# Mutating a nanobody against a response regulatory domain-containing protein

The target is a response regulatory domain-containing protein from unclassified Nitrososphaerota.

Target sequence: MPRKKNILLIDPAPAASYMITMILKLNNFDVMPYSDPELAFSDFQKGVYDLILVDLEMKGINGFELYKRMRQIDDKVSVCFMTVLREKHLNEFKSSFPTFPSTRLVEKPVGTEDLLEILRLNLVDSE

Starting nanobody, numbered sequentially rather than by an antibody scheme: QVQLQESGGGLVQAGGSLRLSCAASGSSISDALMDWDRQAPGKQRELVATIAPGGTALYADSVKGRFTISRDNAKNTVYLQMNSLKPEDTAVYYCNALLDDEHRPPKQYWGQGTQVTVSS

In silico complex, binder last:
Amino acid sequence: MPRKKNILLIDPAPAASYMITMILKLNNFDVMPYSDPELAFSDFQKGVYDLILVDLEMKGINGFELYKRMRQIDDKVSVCFMTVLREKHLNEFKSSFPTFPSTRLVEKPVGTEDLLEILRLNLVDSE
Amino acid sequence: QVQLQESGGGLVQAGGSLRLSCAASGSSISDALMDWDRQAPGKQRELVATIAPGGTALYADSVKGRFTISRDNAKNTVYLQMNSLKPEDTAVYYCNALLDDEHRPPKQYWGQGTQVTVSS
């Protein structure tokens, strides 16, 4: 049987973070939410997470650079970036990750079904 | 840190009701995301109900309308009111707290579980 996929959620907004966590847990994901990206990075270990779901509206930290640093620890972990300002980030996203499909840059608000579809597309493993 | 102790399980006839309690000690859970999960023999553990610190609750489809999660901060306790129980609700029920303090890494705490058995 396939194991639950484990999501690292990095989002400084507590209400949004809990809502996303609750929805994902009800849809058969394990989720660890961090409101502080520095703590998320400090705790980050190879092999723990299948995907990082990171909000780009963070003070003092560029979420694209955060993922690049995390990939130096775990080169298998996937990512989806969330933002209310997709157009603001689109050029940097394409420059930083030219081989990534555009669906890894997700505009908020995102509906529950759309979020689940995006995650499953970016988490498909052979069984 | 936080220790969780479930209680209130037992044997009940179909159609009956039970109220599970999850008493926390060591730290306050008023700021925690609180869950009830269950695991039936031979099945994977599944989330049944979850409640945010602000009181928003979500439920698995299999229990909507029958189960209610609630919290009592004065008693540092979370409840699961289970009504209209069915034999398929038979499982060990686990309480889970997820604490996220901006000054400390988030940490997840599990109780030991309480058995609920629903007879036909």
């Amino acid at each position: 049987m396939p194991r639950k996929k484990n999501i690292l959620l990095i989002d400084p907004a507590p209400a949004a973070s809990y809502m996303i966590t609750m929805i994902l847990k009800l849809n058969n994901f394990d989720v660890m939410p961090y409101s502080d990206p520095e703590l998320a990075f400090s705790d980050f270990q190879k092999g723990v997470y299948d995907l990082i779901l990171v909000d780009l509206e963070m003070k003092g930290i560029n979420g694209f650079e955060l993922y690049k640093r995390m990939r130096q620890i775990d080169d298998k972990v996937s990512v989806c970036f969330m933002t209310v300002l997709r157009e603001k980030h689109l050029n940097e996203f394409k420059s930083s990750f030219p081989t990534f499909p555009s669906t890894r840059l997700v505009e908020k608000p995102v509906g529950t079904e759309d979020l689940l579809e995006i995650l499953r597309l970016n988490l498909v493993d052979s069984e | 840190q936080v220790q969780l102790q479930e209680s209130g399980g037992g044997l009940v006839q179909a159609g009956g009701s039970l109220r599970l309690s999850c008493a926390a000690s060591g730290s306050s859970i008023s700021d925690a995301l609180m869950d009830w999960d269950r695991q039936a023999p031979g099945k994977q553990r599944e989330l049944v109900a979850t409640i945010a610190p602000g009181g928003t609750a979500l439920y698995a489809d299999s229990v909507k309308g029958r189960f209610t999660i609630s919290r009592d901060n004065a008693k540092n306790t979370v409840y699961l009111q289970m009504n209209s129980l069915k034999p398929e609700d038979t499982a060990v029920y686990y309480c889970n707290a997820l604490l996220d303090d901006e000054h400390r890494p988030p940490k997840q705490y599990w109780g030991q579980g309480t058995q609920v058995t629903v007879s036909s």

Every structure here, and every gain, loss or tie in binding, is a computed estimate rather than a measurement.

1. The first step mutates Leu58 to Asp and Tyr59 to Ser in the nanobody's CDR2, and computed binding goes down sharply. Leu58 lies against the target's Met22 and Leu26, whereas Asp reaches only Leu26. Position 59 just grazes Leu26 either way. Putting a charge on this greasy helix surface is a likely cost, though the pair does not separate the two mutations.

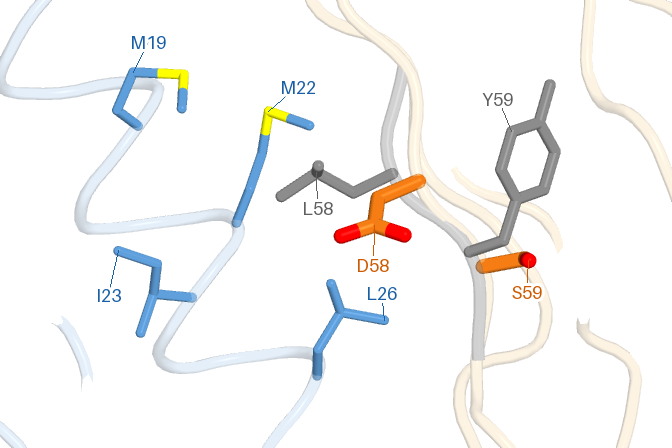
Leu58 to Asp and Tyr59 to Ser, with old side chains in gray, new ones in orange, and the target's Met19, Met22, Ile23 and Leu26 in blue. Dashes in these pictures mark polar contacts in a single prediction; the text goes by what most predictions agree on, which may be fewer bonds.

2. Mutating Tyr59 to Asp alone leaves predicted affinity about the same. Both residues only brush the target's Leu26. The ring appears dispensable, which points to Asp58 as the main problem in step 1. The starting nanobody remains the parent sequence.

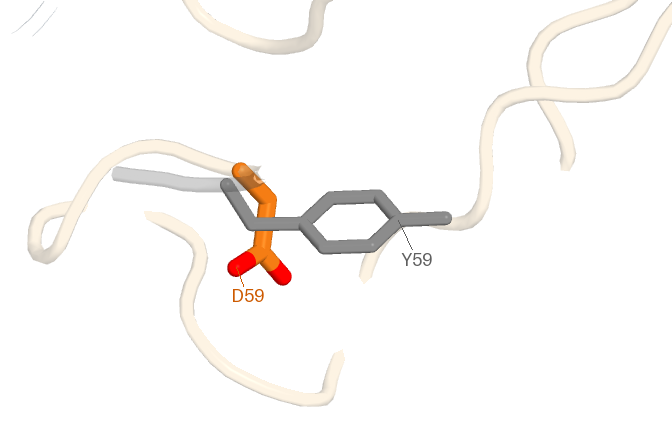
Tyr59 to Asp, with no target residue close enough to draw.

3. Leu33 to Ile in CDR1, together with Leu58 to Pro, is expected to hurt badly. In the parent sequence, Leu33 rests on the target's Tyr18, Thr21 and Met22. The variant cannot be placed reliably, so its contacts are unknown. Ile branches closer to the backbone and Pro constrains it, and either could disturb the fit around Met22.

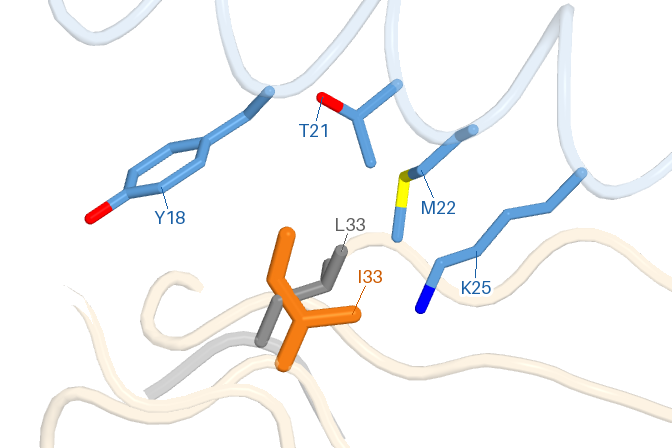
Leu33 to Ile beside the target's Tyr18, Thr21, Met22 and Lys25.

4. With Leu33 to Trp and, in CDR3, Leu98 to Phe, predicted affinity decreases steeply. Leu33 normally meets the target helix and Leu98 meets the target's Pro33, but this variant has no dependable binding geometry. The larger rings may crowd the interface, separately or together.

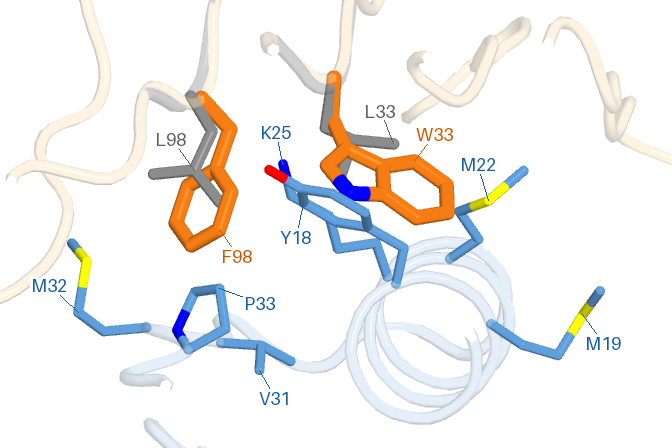
Leu33 to Trp and Leu98 to Phe, overlaid on the parent's pose near the target's Tyr18, Met22, Lys25, Met32 and Pro33.

5. Next come Leu58 to Ile and Pro106 to Asn, and computed binding goes far down. In the parent sequence, Leu58 covers the target's Met22 and Leu26, while Pro106 in CDR3 lies on its strand residues Met32 and Tyr34. The variant's placement is too uncertain to read new contacts, though it may disrupt either nonpolar patch.

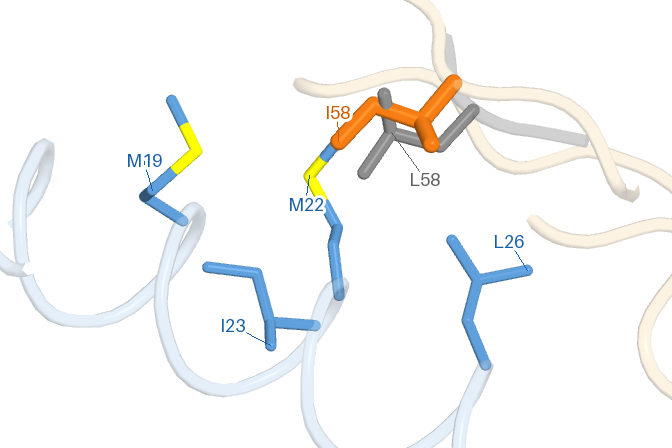
Leu58 to Ile near the target's Met19, Met22, Ile23 and Leu26.

6. Thr50 to Asn in CDR2 is expected to hurt. Asn keeps Thr's contact with the target's Met22 and adds a hydrogen bond to that residue's backbone. Elsewhere, Leu58 gains contact with the target's Ile23, and Asp100 loses its hydrogen bond to the target's Ser35 backbone. The new bond may not repay the cost of burying a more polar side chain.

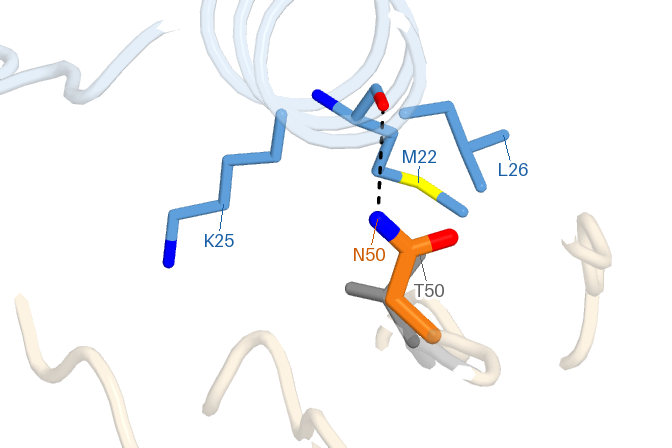
Thr50 to Asn with the target's Met22, Lys25 and Leu26.

7. Pairing Ala52 to Leu with Glu102 to Tyr brings a large decrease in predicted affinity. Leu52 touches the target's Tyr18 as well as Ala's partner, Met22. Tyr102 settles against the target's Ser35 and Asp36, which Glu only skims, and the nanobody framework gains hydrogen bonds near the target's N-terminus. These added contacts do not explain the loss.

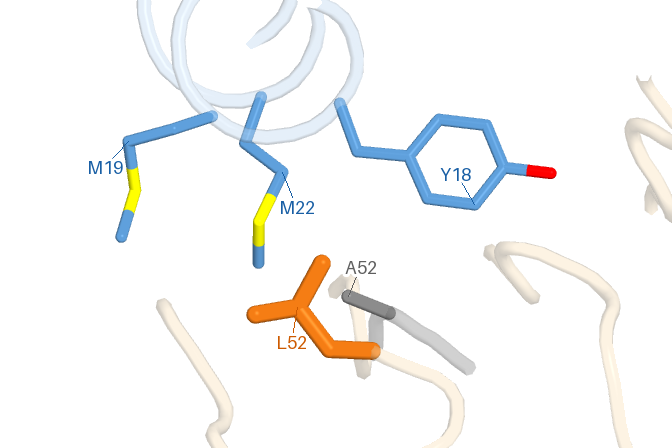
Ala52 to Leu beside the target's Tyr18, Met19 and Met22.

8. After Asp31 to Ser and Glu102 to Pro, computed binding holds roughly steady. Position 31 gives up its backbone hydrogen bond to the target's Tyr18, while position 102 stays on the fringe of the target's Ser35 and Asp36. Neither acidic side chain seems essential, and the parent sequence stays as it is.

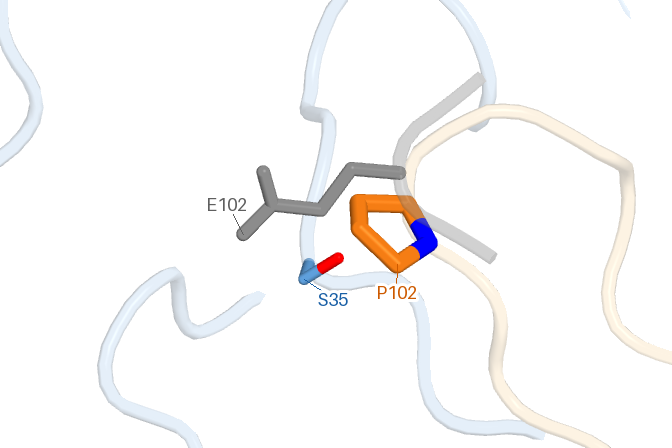
Glu102 to Pro near the target's Ser35.

9. Pro106 to Val, on its own, is expected to hurt a great deal. Pro contacts the target's Met32 and Tyr34, but Val contacts Pro33 and Tyr34, and the neighboring Pro105 loses touch with the target's Asp43. Since Val is also nonpolar, proline's particular shape or its hold on the loop backbone probably matters.

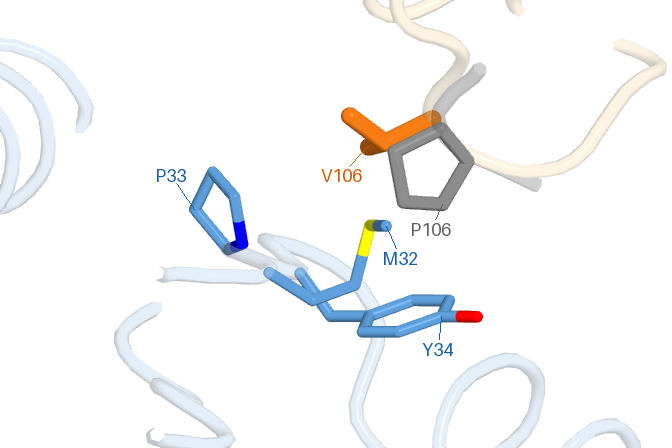
Pro106 to Val against the target's Met32, Pro33 and Tyr34.

10. Mutating Pro53 to Arg and Arg104 to Lys sends computed binding sharply down. Position 53 still leans on the target's Tyr18, and position 104 still hardly reaches its Leu39. The framework rearranges its contacts near the target's N-terminus, and Asp100 loses its bond to the target's Ser35. Removing proline may loosen CDR2, but neither mutation is tested alone.

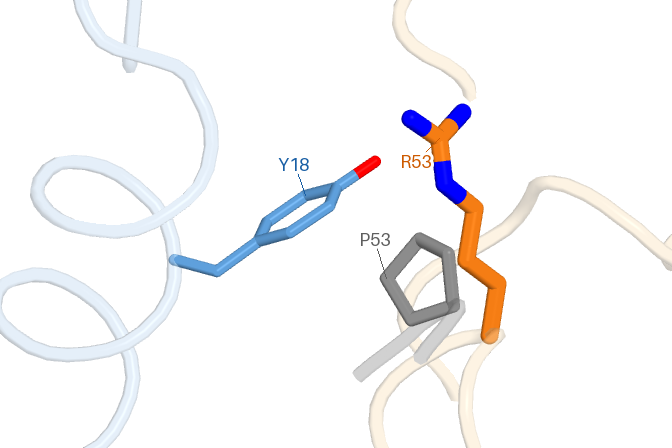
Pro53 to Arg beside the target's Tyr18.

11. Asp31 to Leu makes little difference to predicted affinity. The hydrogen bond to the target's Tyr18 survives, consistent with its coming from the nanobody's backbone. With Asp, Ser and Leu all tolerated, this side chain seems to contribute little. The mutation is not carried forward.

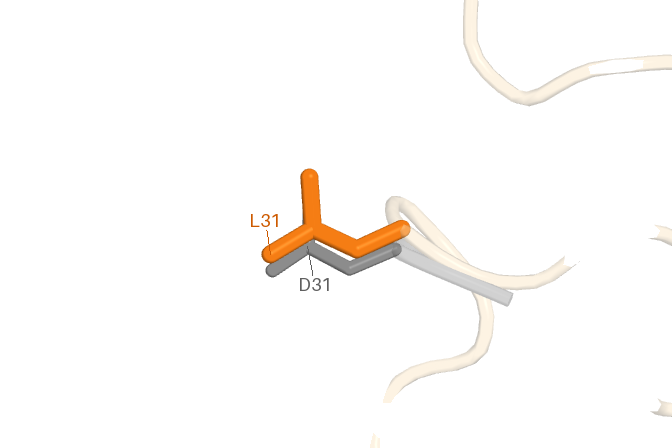
Asp31 to Leu, with no target residue within drawing distance.

12. With Leu33 to Phe and Glu102 to Arg, predicted affinity increases. Phe keeps Leu's contacts with the target's Tyr18, Thr21 and Met22, while Arg102 only grazes Tyr18 and Ser35. The nanobody's Asp35 now nestles against the target's Lys25, Ala52 against Tyr18, and Thr56 against Met22. In exchange, the hydrogen bonds from Asp31 and Asp100 disappear, as does Pro105's contact with the target's Asp43. A flat ring of moderate size plausibly seats well on the helix, although Arg102 may also contribute. Both mutations enter the parent sequence.

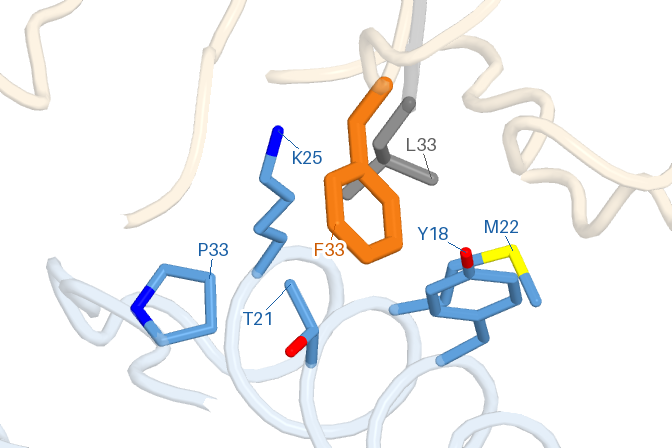
Leu33 to Phe among the target's Tyr18, Thr21, Met22, Lys25 and Pro33.

13. On this new parent sequence, Asp100 to Phe is expected to hurt severely. Asp sits against the target's Pro33, and Phe reaches its Tyr18 as well. However, the nanobody shifts, separating Ala52, Thr56 and Leu98 from the target's Tyr18, Met22 and Lys25, respectively. The bulky ring seems to gain its contact by displacing others.

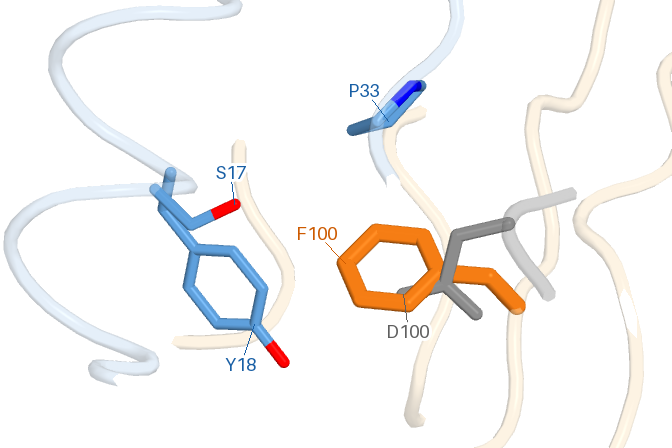
Asp100 to Phe near the target's Ser17, Tyr18 and Pro33.

14. Asp101 to Gly in CDR3 makes computed binding go up. Asp touches the target's Tyr34, Ser35 and Leu39 and hydrogen bonds with Ser35 and Asp36. Gly trades all of this for a backbone-to-backbone hydrogen bond with the target's Pro33, and Pro106 loses contact with Tyr34. Glycine's flexibility may let the loop meet the strand directly, without the cost of partly burying a charge. Gly101 joins the parent sequence.

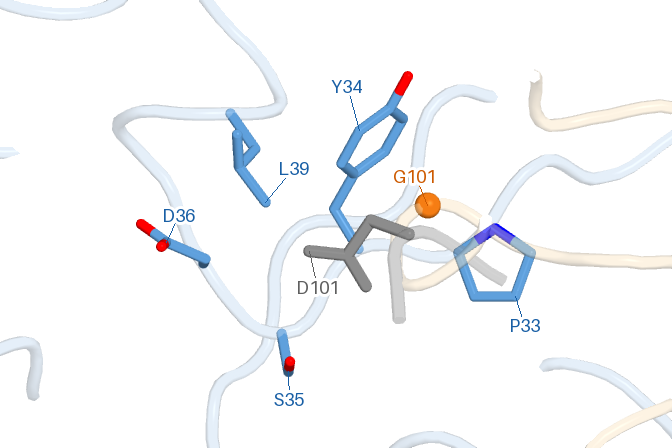
Asp101 to Gly with the target's Pro33, Tyr34, Ser35, Asp36 and Leu39.

15. Pro106 to Arg decreases predicted affinity substantially. Pro rests on the target's Met32, whereas Arg finds no lasting partner. Asp35 also loses its snug fit against the target's Lys25, and Asp100 leaves the target's Pro33. As with Val, and possibly Asn, the loop seems to miss proline's compact, rigid ring. The parent sequence keeps Pro106.

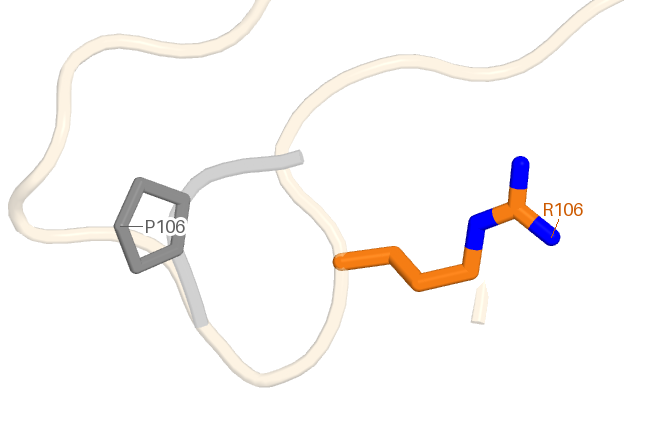
Pro106 to Arg, with the parent overlaid on the new pose and no target residue near enough to draw.

The best design carries Leu33 to Phe and Glu102 to Arg from step 12, plus Asp101 to Gly from step 14. Its predicted affinity is far higher than the starting nanobody's, and its interface is modelled with confidence.

Final sequence: QVQLQESGGGLVQAGGSLRLSCAASGSSISDAFMDWDRQAPGKQRELVATIAPGGTALYADSVKGRFTISRDNAKNTVYLQMNSLKPEDTAVYYCNALLDGRHRPPKQYWGQGTQVTVSS

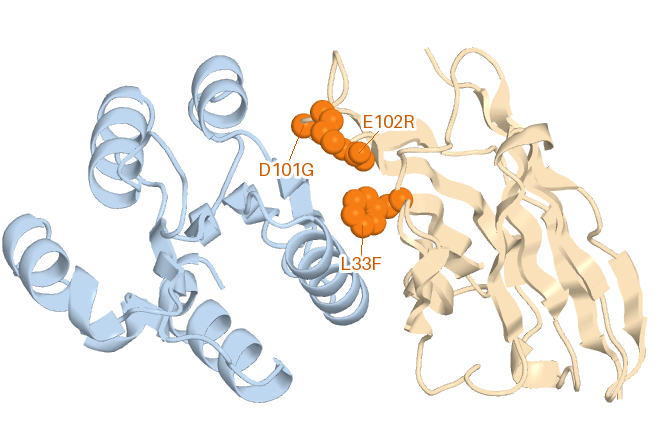
The final complex, with the target in pale blue, the nanobody in pale orange and the side chains that differ from the start as orange spheres.

The predictions favor a binder that covers the target helix with closely fitted, mostly nonpolar side chains. Phe33 lies across the target's Tyr18, Thr21 and Met22. The compact Thr50, Ala52, Pro53 and Thr56 fill in around Tyr18 and Met22, while Leu47 and Leu58 cover the target's Leu26. Charges pair up where the nanobody's Asp35 and Arg104 form salt bridges with the target's Lys25 and Asp43.

Along the target strand at Met32 and Pro33, the predictions favor a CDR3 with nonpolar Leu98, a small residue such as Asp at 100, Gly101 for a backbone hydrogen bond, and Pro106. Nanobody positions 31 and 59 look tolerant, and position 102 makes little direct contact in the final design.

The models argue against replacing Pro106, putting a bulky ring at 100 or placing Asn at 50. Less directly, because those mutations come in pairs, they also discourage replacing Leu58 or Pro53, enlarging Ala52, and combining Trp33 with Phe98. Extra contacts alone are a poor guide here, since several variants gain them while computed binding goes down.